# A nanobody against ribosomal protein L7/L12

A lone histidine sits in a loop beside a mostly helical, leucine-rich surface on 50S ribosomal protein L7/L12 from Candidatus Karelsulcia muelleri. A nanobody directed at this site was varied step by step, and each variant was compared with the baseline, the best design so far. All structures and binding effects came from computation, with none measured.

Target: MKIKKIAKELVSLTVLQINELSKILHEKYGIDDISLTTNTQNPQTSAHQKTKEKVQTKFDLILKTPGQSKLAVIKLIRSLTGHGLKDSKELVDKVPSIIKSNLNKAEAELLIKEFYKIGALAELK

Starting nanobody: QVQLQESGGGLVQAGGSLRLSCAASGYSIFLLNVGWYRQAPGKEREFVAAIGTFGNAKYADSVKGRFTISRDNAKNTVYLQMNSLKPEDTAVYYCAAKDLIADDYDYWGQGTQVTVSS

This is the structural model for those sequences.
């Protein structure tokens, strides 16, 4: 892997993308974003201050469509939530439905992949 | 491959407490249902507790109110806090895990002995 390509891509990120990366590092590895910032208490004279308030760290997992394998989706929802068959079927029948609130981005993306593997479409909001 | 390692078993007096740990490696417990089973000498293995990805727990009736299952995804570990232990809780305790859409638990630890003396 070429570290130089990674560094070039990192410097091309917007401030929002850098804040999101810092949050992932903090949440997953316990790294403080203060130690990663290029700016300390010294104010930058630009409008960069406004971006940090838009970084979302918690997401809802929304089931958009169960796809063709409705039973597999019901089983996945039962395994994730611990709900009974009836409650899990209702979530699948009443799409779009909230499967779980207050997930971090990494968790939500892992679950979207699990739904995708069985033919379902889920997203985070 | 998922590998499960139990720890925390031992000898305890009736009324006492133990905390069992199940450390997983080779796979994230976030994408597994994890549970505890136990087997006393001369008896069949029986369900104790299970916890799902979102933290929902199920318990056997014999342990409700005394045992608590929990998970720590950062440590890739599931815990079983056992309070108010009774001699009938004496058993080998097994950690077990399954994929989210699997019907059966396919991954098992080696077990840890819990002995509750009267």
């Amino acid at each position: 892997m070429k570290i130089k390509k990674i560094a070039k891509e990192l410097v091309s990120l917007t401030v929002l993308q850098i804040n999101e990366l810092s949050k992932i590092l903090h949440e997953k590895y316990g790294i403080d974003d203060i130690s990663l910032t290029t700016n300390t208490q010294n104010p930058q004279t630009s409008a960069h201050q406004k971006t940090k308030e838009k970084v979302q760290t918690k997401f809802d997992l929304i089931l958009k469509t169960p796809g063709q394998s409705k039973l597999a989706v019901i089983k996945l929802i039962r395994s994730l939530t611990g709900h009974g068959l009836k409650d899990s079927k209702e979530l699948v029948d009443k799409v779009p439905s909230i499967i779980k609130s207050n997930l971090n981005k990494a968790e939500a993306e892992l679950l979207i992949k699990e739904f995708y593997k069985i033919g379902a479409l889920a997203e985070l909001k | 491959q998922v590998q499960l390692q139990e720890s925390g078993g031992g000898l305890v007096q009736a009324g006492g407490s133990l905390r069992l740990s199940c450390a997983a490696s080779g796979y994230s417990i976030f994408l597994l249902n994890v549970g505890w089973y136990r087997q006393a000498p001369g008896k069949e293995r029986e369900f104790v507790a299970a916890i799902g990805t979102f933290g929902n727990a199920k318990y056997a009736d014999s342990v409700k109110g005394r045992f608590t299952i929990s998970r720590d995804n950062a440590k890739n570990t599931v815990y079983l806090q056992m309070n108010s232990l009774k001699p009938e809780d004496t058993a080998v305790y097994y950690c077990a895990a399954k994929d989210l859409i699997a019907d059966d638990y396919d991954y098992w630890g080696q077990g840890t002995q819990v002995t509750v003396s009267s």

Numbering is sequential along each chain, not by an antibody scheme. Every replacement was in the nanobody, whose binding loops are CDR1, CDR2 and CDR3.

## 1. T53M and F54I

In CDR2, Thr53 rested on target Leu80, while Phe54 shared a backbone hydrogen bond with Leu80 and packed against it, Thr81, Ile99, Lys100 and Leu111. Replacing both gave a large predicted loss. No reliable pose emerged; perhaps isoleucine could not cover the ring's surface, but either replacement could have been responsible.

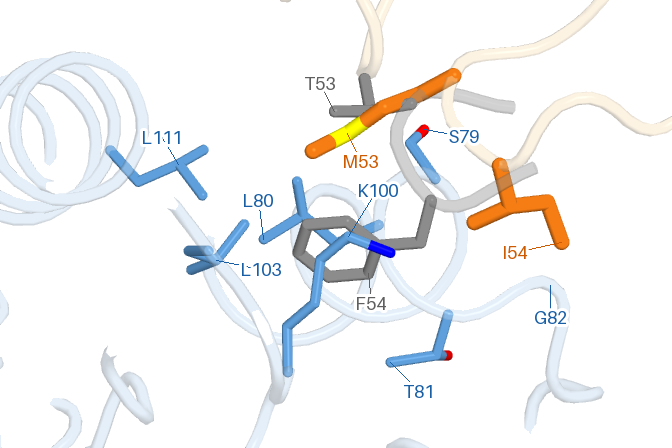
F54I and T53M near target Leu80, Thr81 and Leu111, with old side chains gray, new ones orange and target residues blue. Each close-up shows one of several predicted models, with close polar atoms joined by dashes; the description keeps to bonds found in a majority of the models.

## 2. N56R and I101L

Asn56 touched target Thr81 and hydrogen-bonded to its backbone; Ile101, in CDR3, lay against target Leu76. Predicted affinity increased, and this variant became the baseline. Arg56 stretched along target Thr81, Gly82 and His83, hydrogen-bonding to the histidine. Leu101 kept Leu76 and added packing and a backbone hydrogen bond with target Lys75. Better reach at either position may have helped.

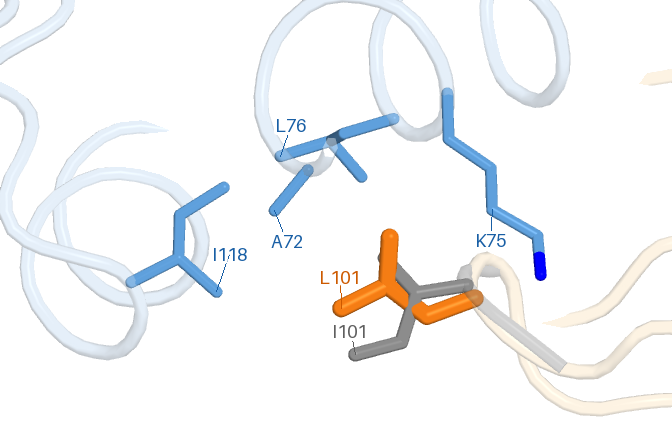
I101L beside target Ala72, Lys75, Leu76 and Ile118.

## 3. F30H and L31M

In CDR1, Phe30 contacted target Glu107 and Leu111, and Leu31 met target Glu114. The modelled interaction became much weaker. The variant could not be placed with confidence. Polar histidine may suit Leu111 poorly, although its effect was not separated from methionine's.

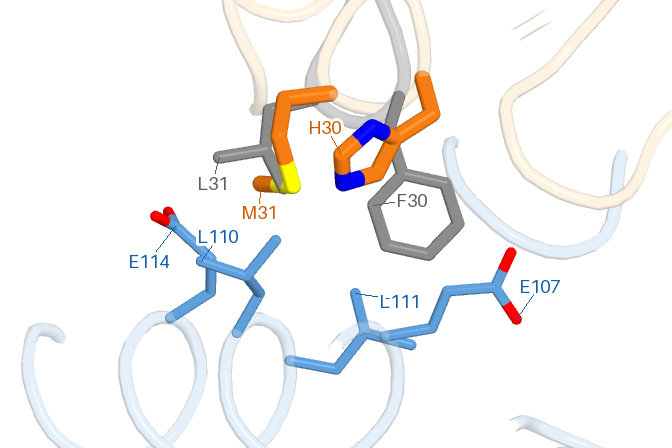
F30H and L31M overlaid on the baseline pose, near target Glu107, Leu111 and Glu114.

## 4. A102Y

Ala102 in CDR3 only grazed target Lys75. Tyrosine here was predicted to be strongly deleterious. It found no steady partner, and other contacts shifted: Leu101 lost its packing against target Lys75, Leu31 moved from target Glu114 to Leu110, and binder Asp99 approached the likewise negative Glu114. The bulky ring probably disturbed how the nanobody sat.

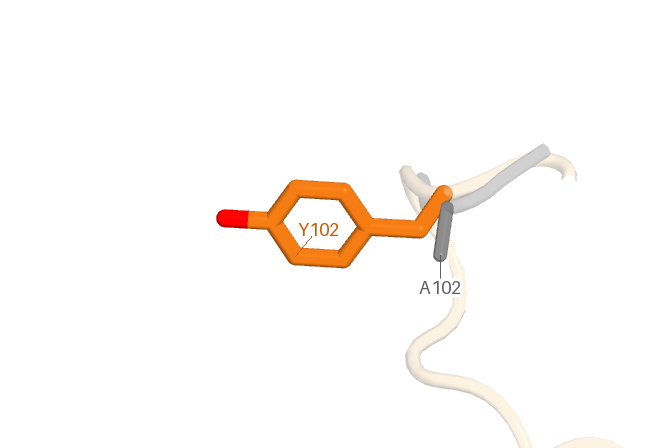
A102Y with the baseline overlaid on the new pose and no target residue close enough to draw.

## 5. A102F

The same alanine, at the fringe of target Lys75, became phenylalanine. Predicted affinity fell sharply, and the pose was uncertain. Since both aromatic replacements fared badly, bulk seemed a likelier cause than tyrosine's hydroxyl.

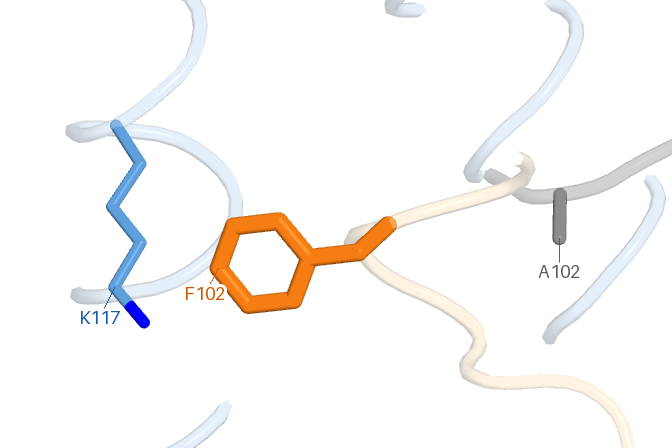
A102F overlaid on the baseline pose, near target Lys117.

## 6. F54Y and L101D

Phe54 lay among target Leu80, Thr81, Lys100 and Leu111, and Leu101 against target Lys75 and Leu76. These replacements were expected to reduce affinity greatly. There was no dependable structure to inspect. Both put polar groups into largely nonpolar contacts, where shedding water could be costly.

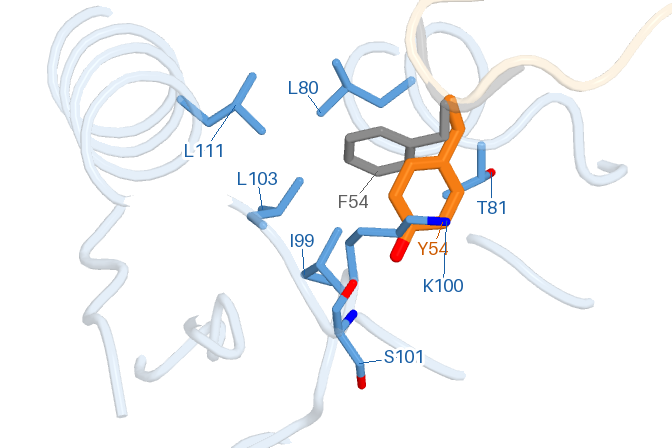
F54Y overlaid on the baseline pose, among target Leu80, Thr81, Lys100 and Leu111.

## 7. A102G

This replacement removed the methyl group of Ala102, a residue that just brushed target Lys75. It was predicted to be neutral, so alanine stayed. Glycine made the same marginal contact, suggesting that smallness mattered more than the methyl itself.

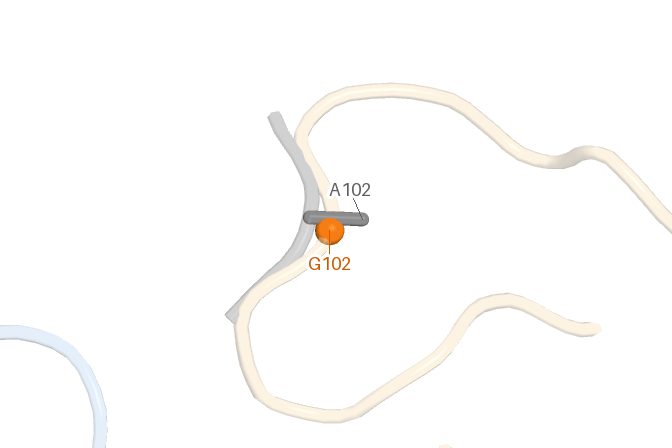
A102G, with no target residue near enough to draw.

## 8. F54W and L100I

Phe54 spanned the target patch around Leu80 and Leu111. Leu100 packed against target Leu76, Ser79 and Leu80, with a backbone hydrogen bond to Ser79. A large predicted loss followed, without a trustworthy pose. Both replacements were hydrophobic, so the larger ring or isoleucine's earlier branching may have spoiled the fit.

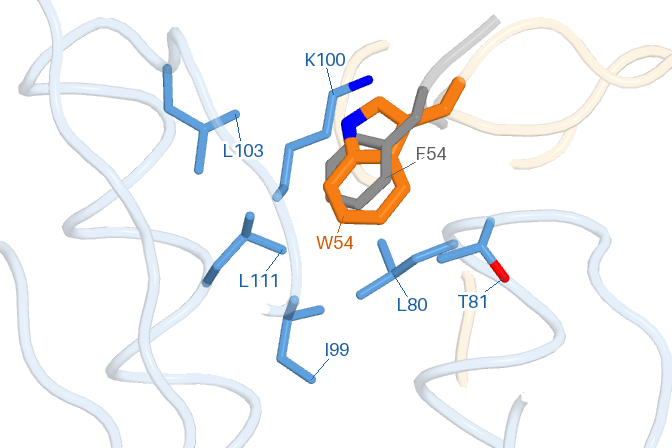
F54W among target Leu80, Thr81, Ile99, Lys100 and Leu111.

## 9. L100F and L101F

Together, these leucines covered Lys75, Leu76, Ser79 and Leu80 on a target helix. With phenylalanines, the modelled interaction weakened greatly. No convincing arrangement was found; one or both rings may have been too large to lie against the helix.

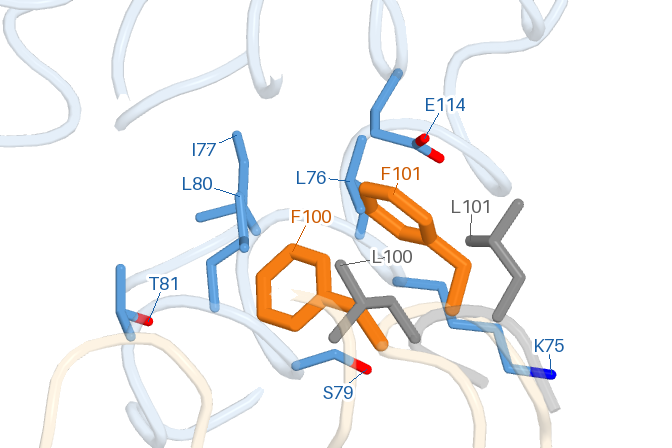
L100F and L101F overlaid on the baseline pose, along target Lys75, Leu76, Ser79 and Leu80.

## 10. R56N and D103Y

Arg56 hydrogen-bonded to target His83, and Asp103 formed a salt bridge with target Lys75. Predicted affinity decreased. Asn56 only skimmed target Leu80, Thr81 and Gly82, while Tyr103 packed against Lys75 without pairing its charge. Either lost polar interaction could have contributed.

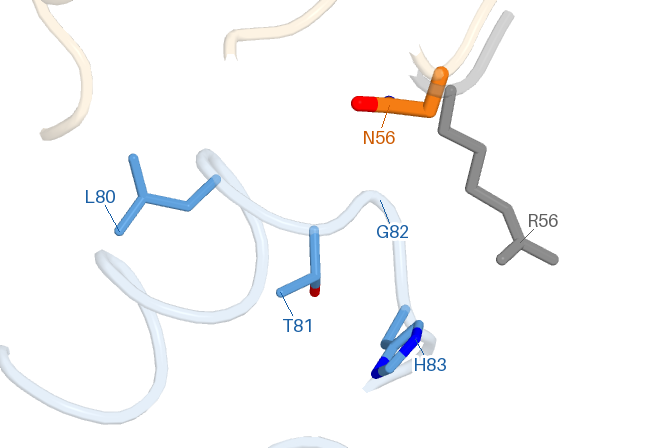
R56N beside target Leu80, Thr81, Gly82 and His83.

## 11. R56N and L101V

Arg56 ran along the target from Thr81 to His83, and Leu101 engaged target Lys75 and Leu76. Shortening both was predicted to be deleterious. Asn56 retained only Thr81 and Val101 only Leu76, consistent with reach mattering at one or both positions.

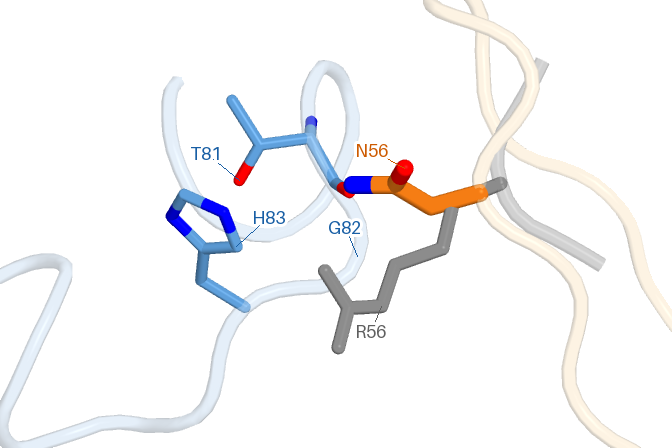
R56N near target Thr81, Gly82 and His83.

## 12. T53S and D99R

Thr53 leaned on target Leu80, whereas Asp99 in CDR3 had no steady target contact. The pair gave a predicted gain and entered the baseline. Ser53 still met Leu80 and Arg99 had no lasting partner, so the contacts did not explain the result. A more positive binder might suit the site's glutamates, but neither replacement was tested alone.

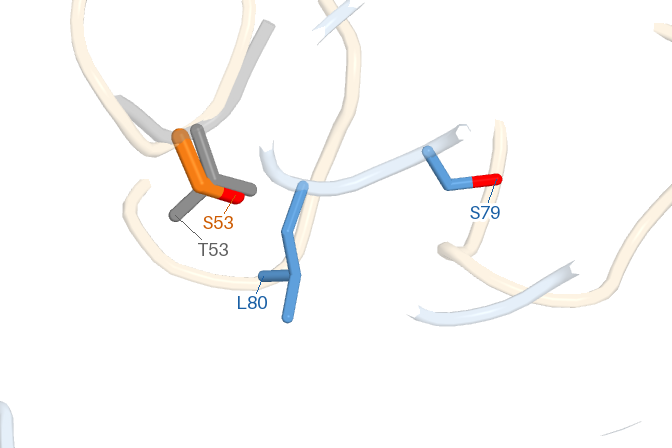
T53S beside target Ser79 and Leu80.

## 13. D104E

Asp104 in CDR3 made no persistent contact with the target. Predicted affinity was essentially unchanged with glutamate, and the baseline stood. Glu104 also stayed unengaged, so lengthening the acid apparently mattered little.

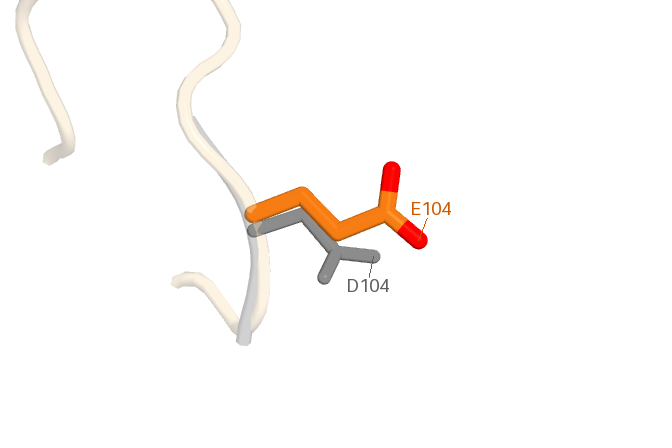
D104E, with no target residue within drawing range.

## 14. L101I

Leu101, packed against target Lys75 and Leu76, reverted to isoleucine. The modelled interaction got weaker, so leucine remained. Ile101 kept Leu76 and the backbone hydrogen bond to Lys75 but no longer packed against that lysine. Because these residues are isomers, this single replacement pointed to shape: leucine branches farther from the backbone than isoleucine or valine.

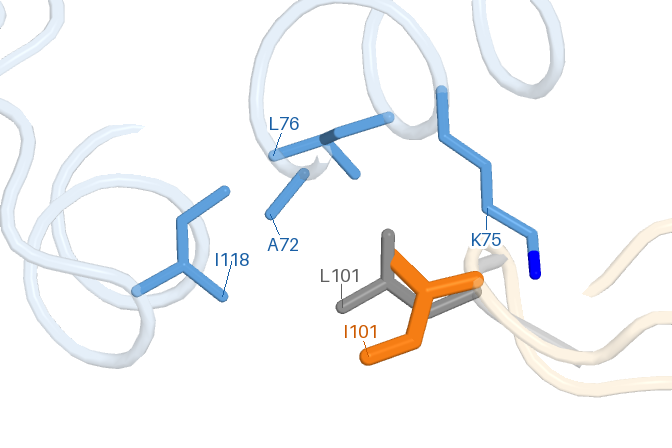
L101I beside target Ala72, Lys75, Leu76 and Ile118.

## 15. S28T

Ser28 in CDR1 lacked a steady target partner. Threonine was expected to enhance affinity and was carried forward. Thr28 lightly touched target Leu110. Its extra methyl may suit that nonpolar neighbour, though so faint a contact was an incomplete explanation.

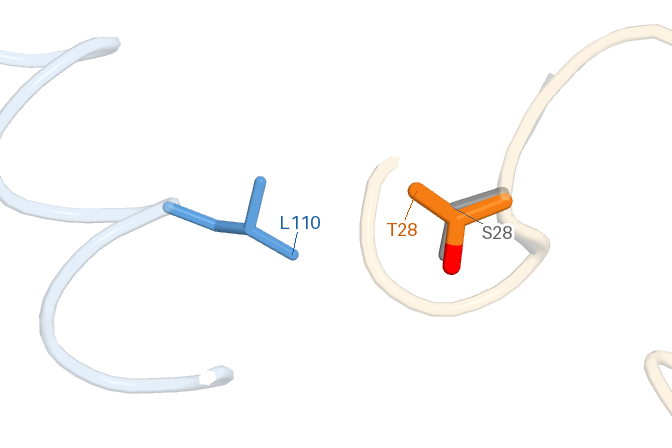
S28T near target Leu110.

## What this target wants from a binder

The best design combined S28T, T53S, N56R, D99R and I101L, giving a large predicted gain over the start and a confidently modelled interface.

Final nanobody: QVQLQESGGGLVQAGGSLRLSCAASGYTIFLLNVGWYRQAPGKEREFVAAIGSFGRAKYADSVKGRFTISRDNAKNTVYLQMNSLKPEDTAVYYCAAKRLLADDYDYWGQGTQVTVSS

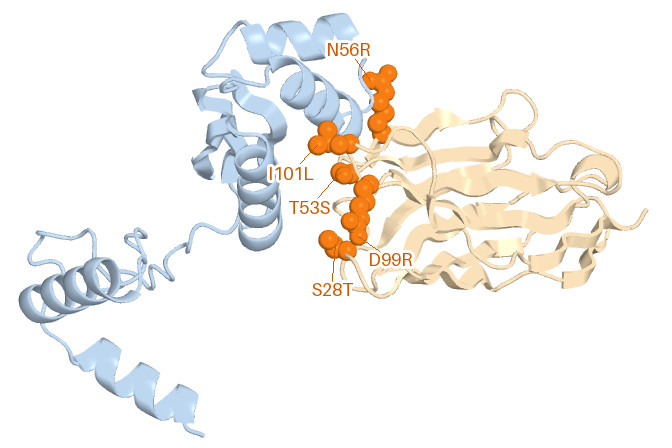
The final complex, with the target pale blue, the binder pale orange and side chains that differ from the start as orange spheres.

The predictions favor a hydrophobic core of binder residues: Phe54 against target Leu80 and Leu111, Leu100 and Leu101 around target Leu76, and Phe30 and Leu31 along the target helix from Glu107 to Glu114. Around it, they favor a long hydrogen-bonding Arg56 for target His83 and an acidic Asp103 for target Lys75. Binder Asn33 and framework Asn73 add modelled hydrogen bonds to the target's Ser79 backbone and Glu107, respectively.

They also favor binder Thr28, Ser53 together with Arg99, and a small residue at 102. They disfavor aromatic rings at 102 and isoleucine at 101. Making the core bulkier or more polar also looks unfavorable, although that evidence came from paired replacements.